Shaping a minibinder against a DUF5615 protein

The target is a DUF5615 domain-containing protein from Alphaproteobacteria, and the sequence used here may cover just one domain of it.

Target sequence: MRFLIDECLSPSLVGLAHQNGHDASHVGHLGLGRTPDHLLMPVIIGGDYSFVTNNRRDFLRLYRSVNLHAGLLIILPAAVRAEQLTLFGRAIDAIAAHGGDLTCELLEVDATGAVSISPFPPMPQP

Starting minibinder, 76 residues: SRAIVEERIARFERLYERVVYVSRGYPDLQAKFKAIYAEATRLIAENPEDDARILEILKEHHKKFKAVIPELIPAM

Here is the predicted structure of the unmutated complex.
């Protein structure tokens, strides 16, 4: 997979993704630091990135109008670097068990490290 | 287990419904998605109790959907 790690999360998550055989970049490393979230969306979708963030509210809203995407991953807010590494590691393991793909799916990791994966966004109504 | 197979079939069908919806203005691309789904459905029907084979068919055809999806992204 190709992960893009949100600015507010530790760049150390890039190394963890690489250690597990994935491509990854950090928003800050791409020179996109301080970019408004809605302007990140073309970069995320155009780059075929699976996006990793702790900003559940804003990115659920932004992805609601995105019918095709490579996955949205929500890490628990307020997790420190060591917790972020643990939770993202759980997400990576769950992705592998789930078939190695998150196309049009939402992955959430809770405070206990439990991972849920579900379709997202809901299909538009006629 | 059979519960895993049923969940993976449902997941595959949800992705199919989505790609057909998104491609409704692009008949050549929509036809590709429909052909992929028809092939997967036929192969599963030929192996209805072979759970390992069904999971393999679903994985292979999911990859085929993913290969077509980028042709839609620039149009969105």
């Amino acid at each position: 997979m190709r992960f893009l790690i949100d600015e507010c999360l530790s760049p150390s998550l890039v190394g963890l993704a690489h250690q597990n055989g994935h491509d990854a970049s950090h928003v800050g490393h791409l020179g996109l630091g301080r970019t408004p979230d809605h302007l990140l969306m073309p970069v995320i979708i155009g780059g075929d990135y699976s996006f990793v963030t702790n900003n559940r509210r804003d990115f659920l809203r932004l992805y609601r109008s995105v019918n095709l995407h490579a996955g949205l991953l929500i890490i628990l807010p307020a997790a420190v670097r060591a917790e972020q590494l643990t939770l993202f590691g759980r997400a990576i393991d769950a992705i592998a068990a789930h078939g190695g793909d998150l196309t049009c799916e939402l992955l959430e990791v809770d405070a206990t490290g439990a991972v849920s994966i579900s379709p997202f966004p809901p299909m538009p109504q006629p | 287990s059979r519960a895993i197979v049923e969940e993976r079939i449902a997941r595959f069908e949800r992705l199919y419904e989505r790609v057909v919806y998104v491609s409704r203005g692009y008949p050549d691309l929509q036809a590709k998605f429909k052909a992929i789904y028809a092939e997967a459905t036929r192969l599963i029907a030929e192996n209805p109790e072979d759970d390992a084979r069904i999971l393999e068919i679903l994985k292979e055809h999911h990859k085929k959907f993913k290969a077509v999806i980028p042709e839609l992204i620039p149009a969105m």

The site brings together several parts of the target: the area around Ile45, a loop bearing Asn67 and Leu68, the stretch from Ala97 to Glu105, and a proline-rich tail around Met123. The binder meets them with helices 1 and 3. All structures and binding effects described here are computational predictions that only experiments could confirm.

Each round makes replacements in the best design so far, called the reference, and is judged against it. Residues belong to the binder unless labelled as the target's.

1. Phe65→His + Ile69→Arg ranks higher than the starting design and becomes the reference. On helix 3, Ile69 rests against target Leu68. Arginine preserves that contact while adding a salt bridge to target Asp48 and a hydrogen bond to target Thr103. His65 only grazes target Leu68 and Thr103, where phenylalanine has no lasting contact. Arginine's long stem and charged tip seem the likelier source of the gain, though the two replacements are not separated.

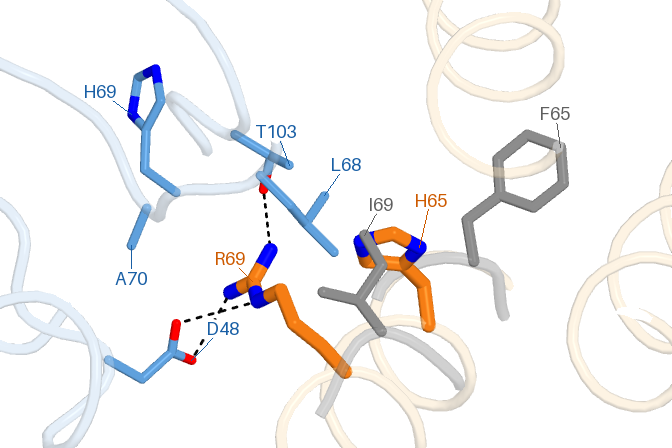
Ile69→Arg + Phe65→His near target Asp48, Leu68 and Thr103, with old side chains gray, new ones orange and target residues blue. Here and below, any dashes link polar atoms that lie close in one sampled model; the text goes by what most predictions agree on, which may be fewer bonds.

2. Pro74→Ala ranks far higher and is carried forward. Neither side chain holds a contact with the target. Nearby, Ile73 moves from target Ile45 to target Asp48, while Leu15 and Met76 lose some packing. Proline lacks the backbone hydrogen that a helix uses for bonding, so alanine may steady the end of helix 3, although the contacts alone do not explain the gain.

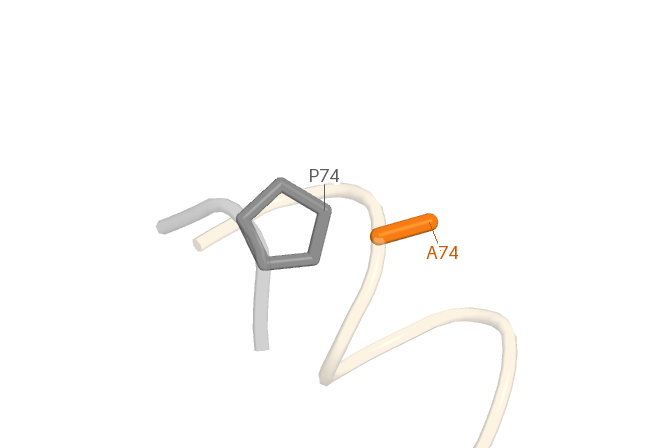
Pro74→Ala, with no target residue near enough to draw.

3. With Glu7→Ala + Glu17→Asp + Val19→Ala, the design ranks lower. On helix 1, position 7 loses a faint touch on target His98, position 17 still brushes target Met123, and position 19 has no stable target contact in either form. These small differences offer no clear cause, and the reference stands.

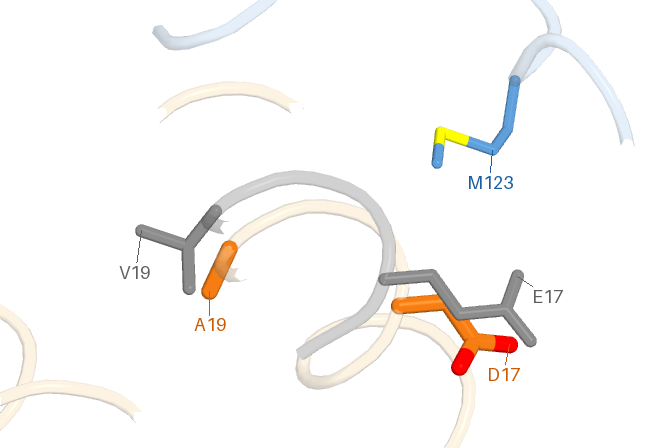
Glu17→Asp + Val19→Ala, shown with target Met123.

4. Arg11→Gln + Arg18→Gln + His62→Asn ranks far worse. Gln11 keeps hold of target His98 but gives up the salt bridge to target Glu105 and a bond to the backbone of target Asp101. Gln18 still lies against target Cys104 and Met123, without arginine's hydrogen bonds to the backbones of target Asn67 and Pro121. Asn62 loses the hydrogen bond to target Asp101. Shorter reach and lost charge probably both contribute.

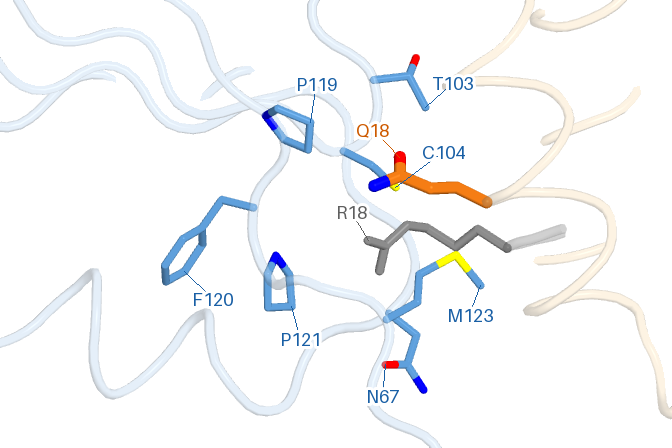
Arg18→Gln among target Asn67, Cys104, Pro121 and Met123.

5. The pair Arg11→Ser + Arg14→Met ranks lower. Methionine retains the packing of position 14 against target Pro119, but serine is too short to reproduce the bonds from Arg11 to target His98, Asp101 and Glu105. Arg18 and His62 also lose hydrogen bonding. Position 11 is the likelier culprit, since positive charge suits this acidic patch.

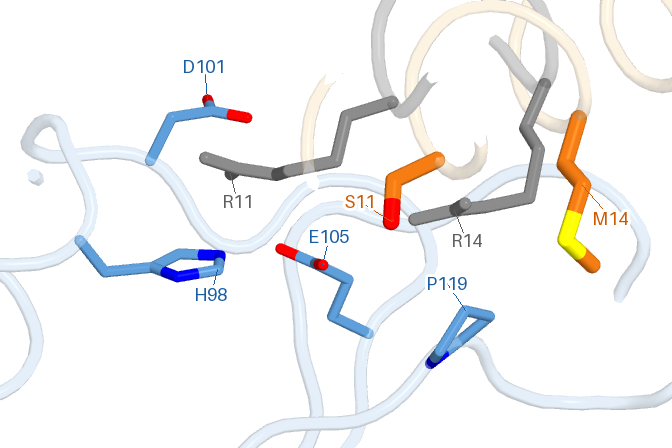
Arg11→Ser + Arg14→Met beside target His98, Asp101, Glu105 and Pro119.

6. Phe12→Leu leaves the ranking about level and is not retained. This helix 1 position has no steady partner on the target before or after, and it appears to accept either hydrophobic side chain.

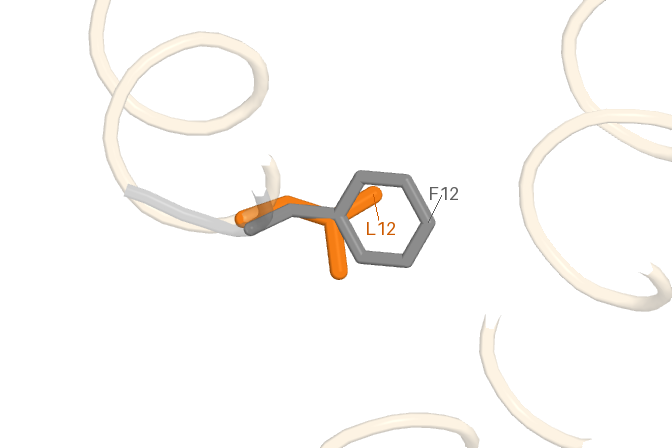
Phe12→Leu, with no target residue within drawing range.

7. His62→Leu + Arg69→Ile ranks worse. Leu62 still sits against target Asp101 and Ile69 against target Leu68, but their hydrocarbon side chains cannot form the hydrogen bonds to target Asp101 and Thr103 or the salt bridge to target Asp48. Together with round 1, this suggests that the charged tip at position 69 is useful.

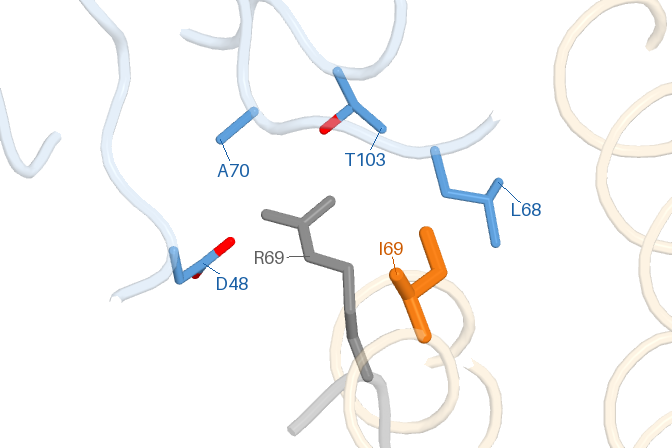
Arg69→Ile beside target Asp48, Leu68, Ala70 and Thr103.

8. After Arg11→Tyr + Arg69→Tyr, the design ranks much lower. Tyr11 leans on target Glu105 and bonds to the backbone of target Thr103, while Tyr69 lies against target Leu68 and Thr103. Both positions lose their salt bridges, and Arg8 and Arg18 shed backbone bonds. Arg14 takes over the pairing with target Glu105, but this and the aromatic packing apparently fail to compensate.

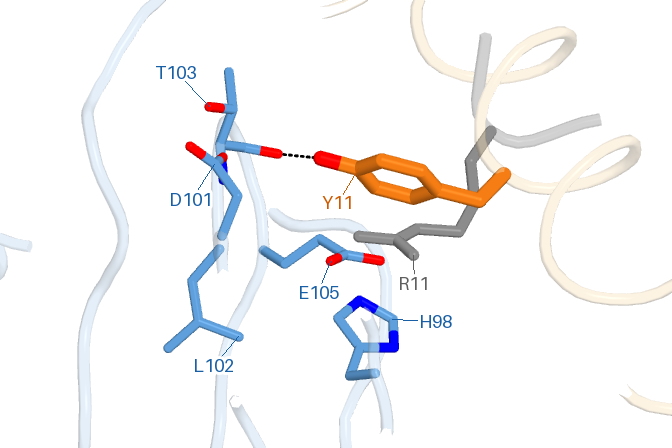
Arg11→Tyr near target His98, Asp101, Thr103 and Glu105.

9. Val22→Tyr + His62→Tyr ranks far lower. On helix 1, valine touches target Asn67 and Leu68, whereas tyrosine keeps only the former. Tyr62 meets target Asp101 without histidine's hydrogen bond, and Arg18 lets go of target Asn67. The larger rings may fit poorly, though neither can be blamed alone.

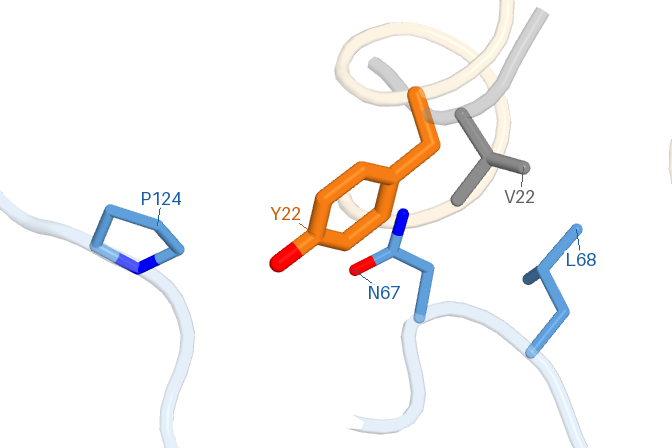
Val22→Tyr beside target Asn67, Leu68 and Pro124.

10. On its own, Val19→Ala ranks much worse. Neither residue engages the target steadily, so the contacts supply no explanation. Valine may support the binder's own packing behind its neighbour Arg18. The result also makes this replacement a suspect in round 3.

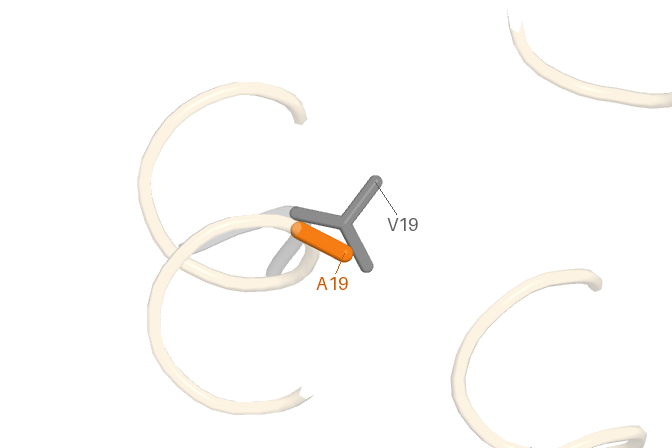
Val19→Ala, with no target residue close enough to show.

11. Ile4→Arg + His62→Gln ranks about the same, leaving the reference in place. Glutamine keeps histidine's packing and hydrogen bond with target Asp101 and adds a bond to target Thr103. Position 4, previously out of contact, now skims target Ala97, while Arg8 loses its bond to that residue's backbone. The gains and losses may cancel.

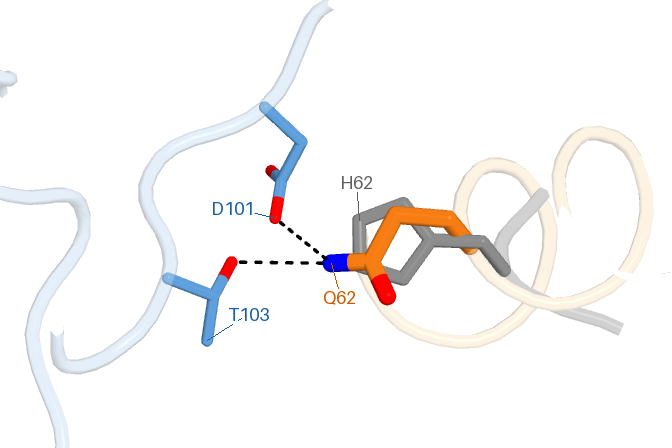
His62→Gln next to target Asp101 and Thr103.

12. Glu7→Ala + Glu17→Asp + His62→Met ranks better, and all three replacements enter the reference. Methionine lies against target Asp101 without histidine's hydrogen bond, so that bond appears dispensable. Ala7 leaves target His98, and Asp17 still grazes target Met123. Arg11 gains a salt bridge to target Asp101, and Leu15 returns to target Thr103. Both gains also occur in round 3, where Val19→Ala may have masked a benefit, but no single replacement can take the credit.

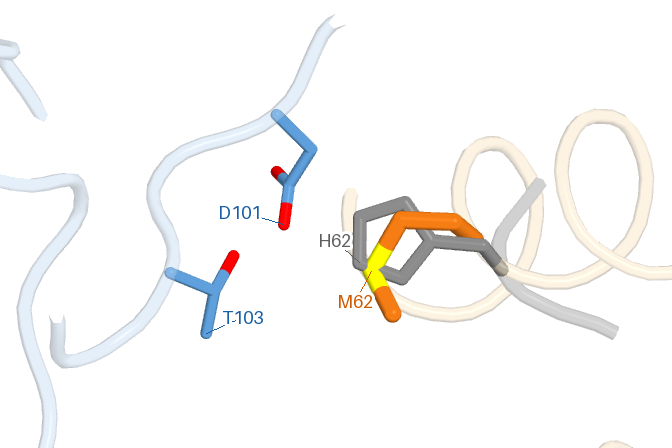
His62→Met alongside target Asp101 and Thr103.

13. Against the new reference, Asp51→Pro + Met62→Leu + Met76→Gln ranks far worse. Branched leucine scarcely reaches target Asp101, where methionine packs. Positions 51 and 76 lack lasting target contacts either way. Proline might disturb helix 3, but its effect cannot be separated from those of the other replacements.

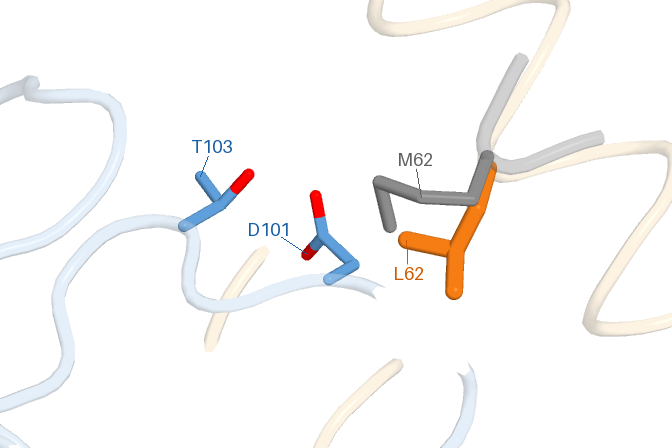
Met62→Leu near target Asp101 and Thr103.

14. Arg11→Gly + Ile73→Val ranks lower. Glycine removes the salt bridges to target Asp101 and Glu105, and the smaller valine has only a glancing hold on target Ile45 and Asp48. The binder shifts on the target, with Arg14 now bonding to target His98, which suggests that the lost contacts help set its position.

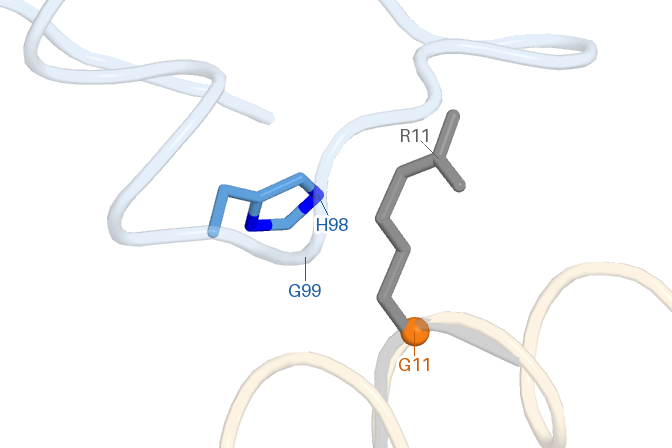
Arg11→Gly near target His98 and Gly99, with the old binder overlaid on the new pose.

15. With Arg8→Val alone, the design ranks worse. From helix 1, arginine rests on target His98 and bonds to the backbones of target Ala97 and His98. Valine's side chain cannot donate hydrogen bonds and hardly reaches the histidine, and Arg11 also loses its salt bridge to target Asp101. A long donor probably suits the exposed carbonyls at the end of this target helix.

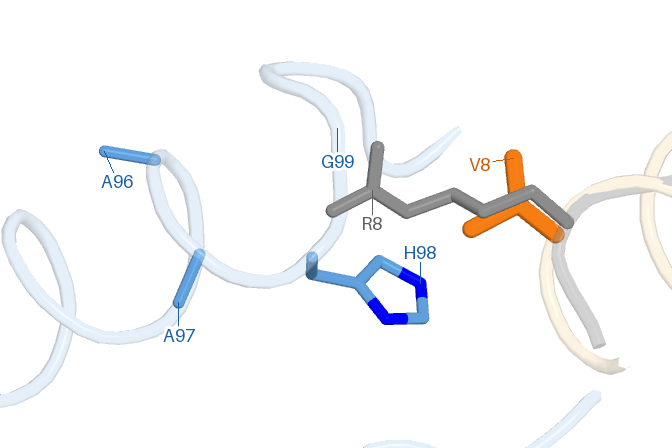
Arg8→Val beside target Ala96, Ala97, His98 and Gly99.

16. Tyr21→Phe leaves the ranking essentially unchanged and is not adopted. Both rings extend from helix 1 onto target Met123 and Pro124, so the hydroxyl seems to add little against this nonpolar surface.

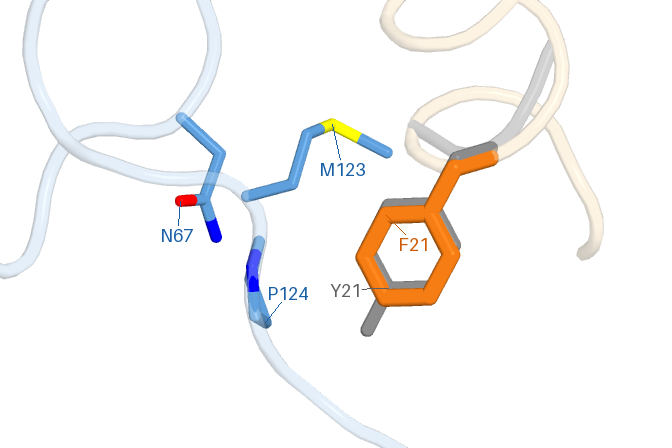
Tyr21→Phe with target Asn67, Met123 and Pro124.

The best design overall comes from round 12 and ranks far higher than the start, with a confidently predicted interface. It carries Glu7→Ala + Glu17→Asp + His62→Met + Phe65→His + Ile69→Arg + Pro74→Ala.

Final sequence: SRAIVEARIARFERLYDRVVYVSRGYPDLQAKFKAIYAEATRLIAENPEDDARILEILKEHMKKHKAVRPELIAAM

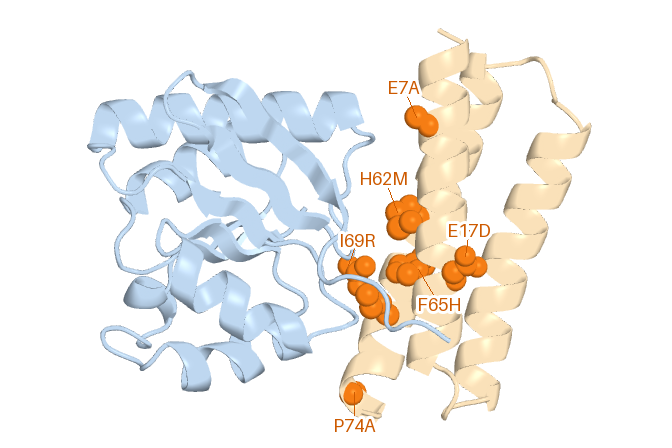
The final complex, with the target pale blue, the binder pale orange and side chains that differ from the start as orange spheres.

For this target, the predictions favor long, positively charged hydrogen-bond donors facing its acids and exposed backbone. Arg8 meets target Ala97 and His98, Arg11 pairs with target Asp101 and Glu105, Arg18 spans target Asn67 and Pro121, and Arg69 reaches target Asp48 and Thr103. Every design that replaces one of these arginines ranks lower, although only Arg8 is tested alone.

Around them, the predictions favor well-sized packing groups: an aromatic ring at position 21 for the target's tail, compact Val22 and Leu72 for target Leu68, and Ile73 for target Ile45 and Asp48. At target Asp101, Lys66 supplies a salt bridge and Met62 packs, with histidine or glutamine also workable at position 62. Asparagine, leucine and tyrosine there appear only in combinations that rank lower.

Away from direct contact, the predictions favor valine at position 19 and alanine at position 74. They argue against shrinking Val19, leaving proline near the end of helix 3, or trading the interface arginines for small, neutral or aromatic side chains.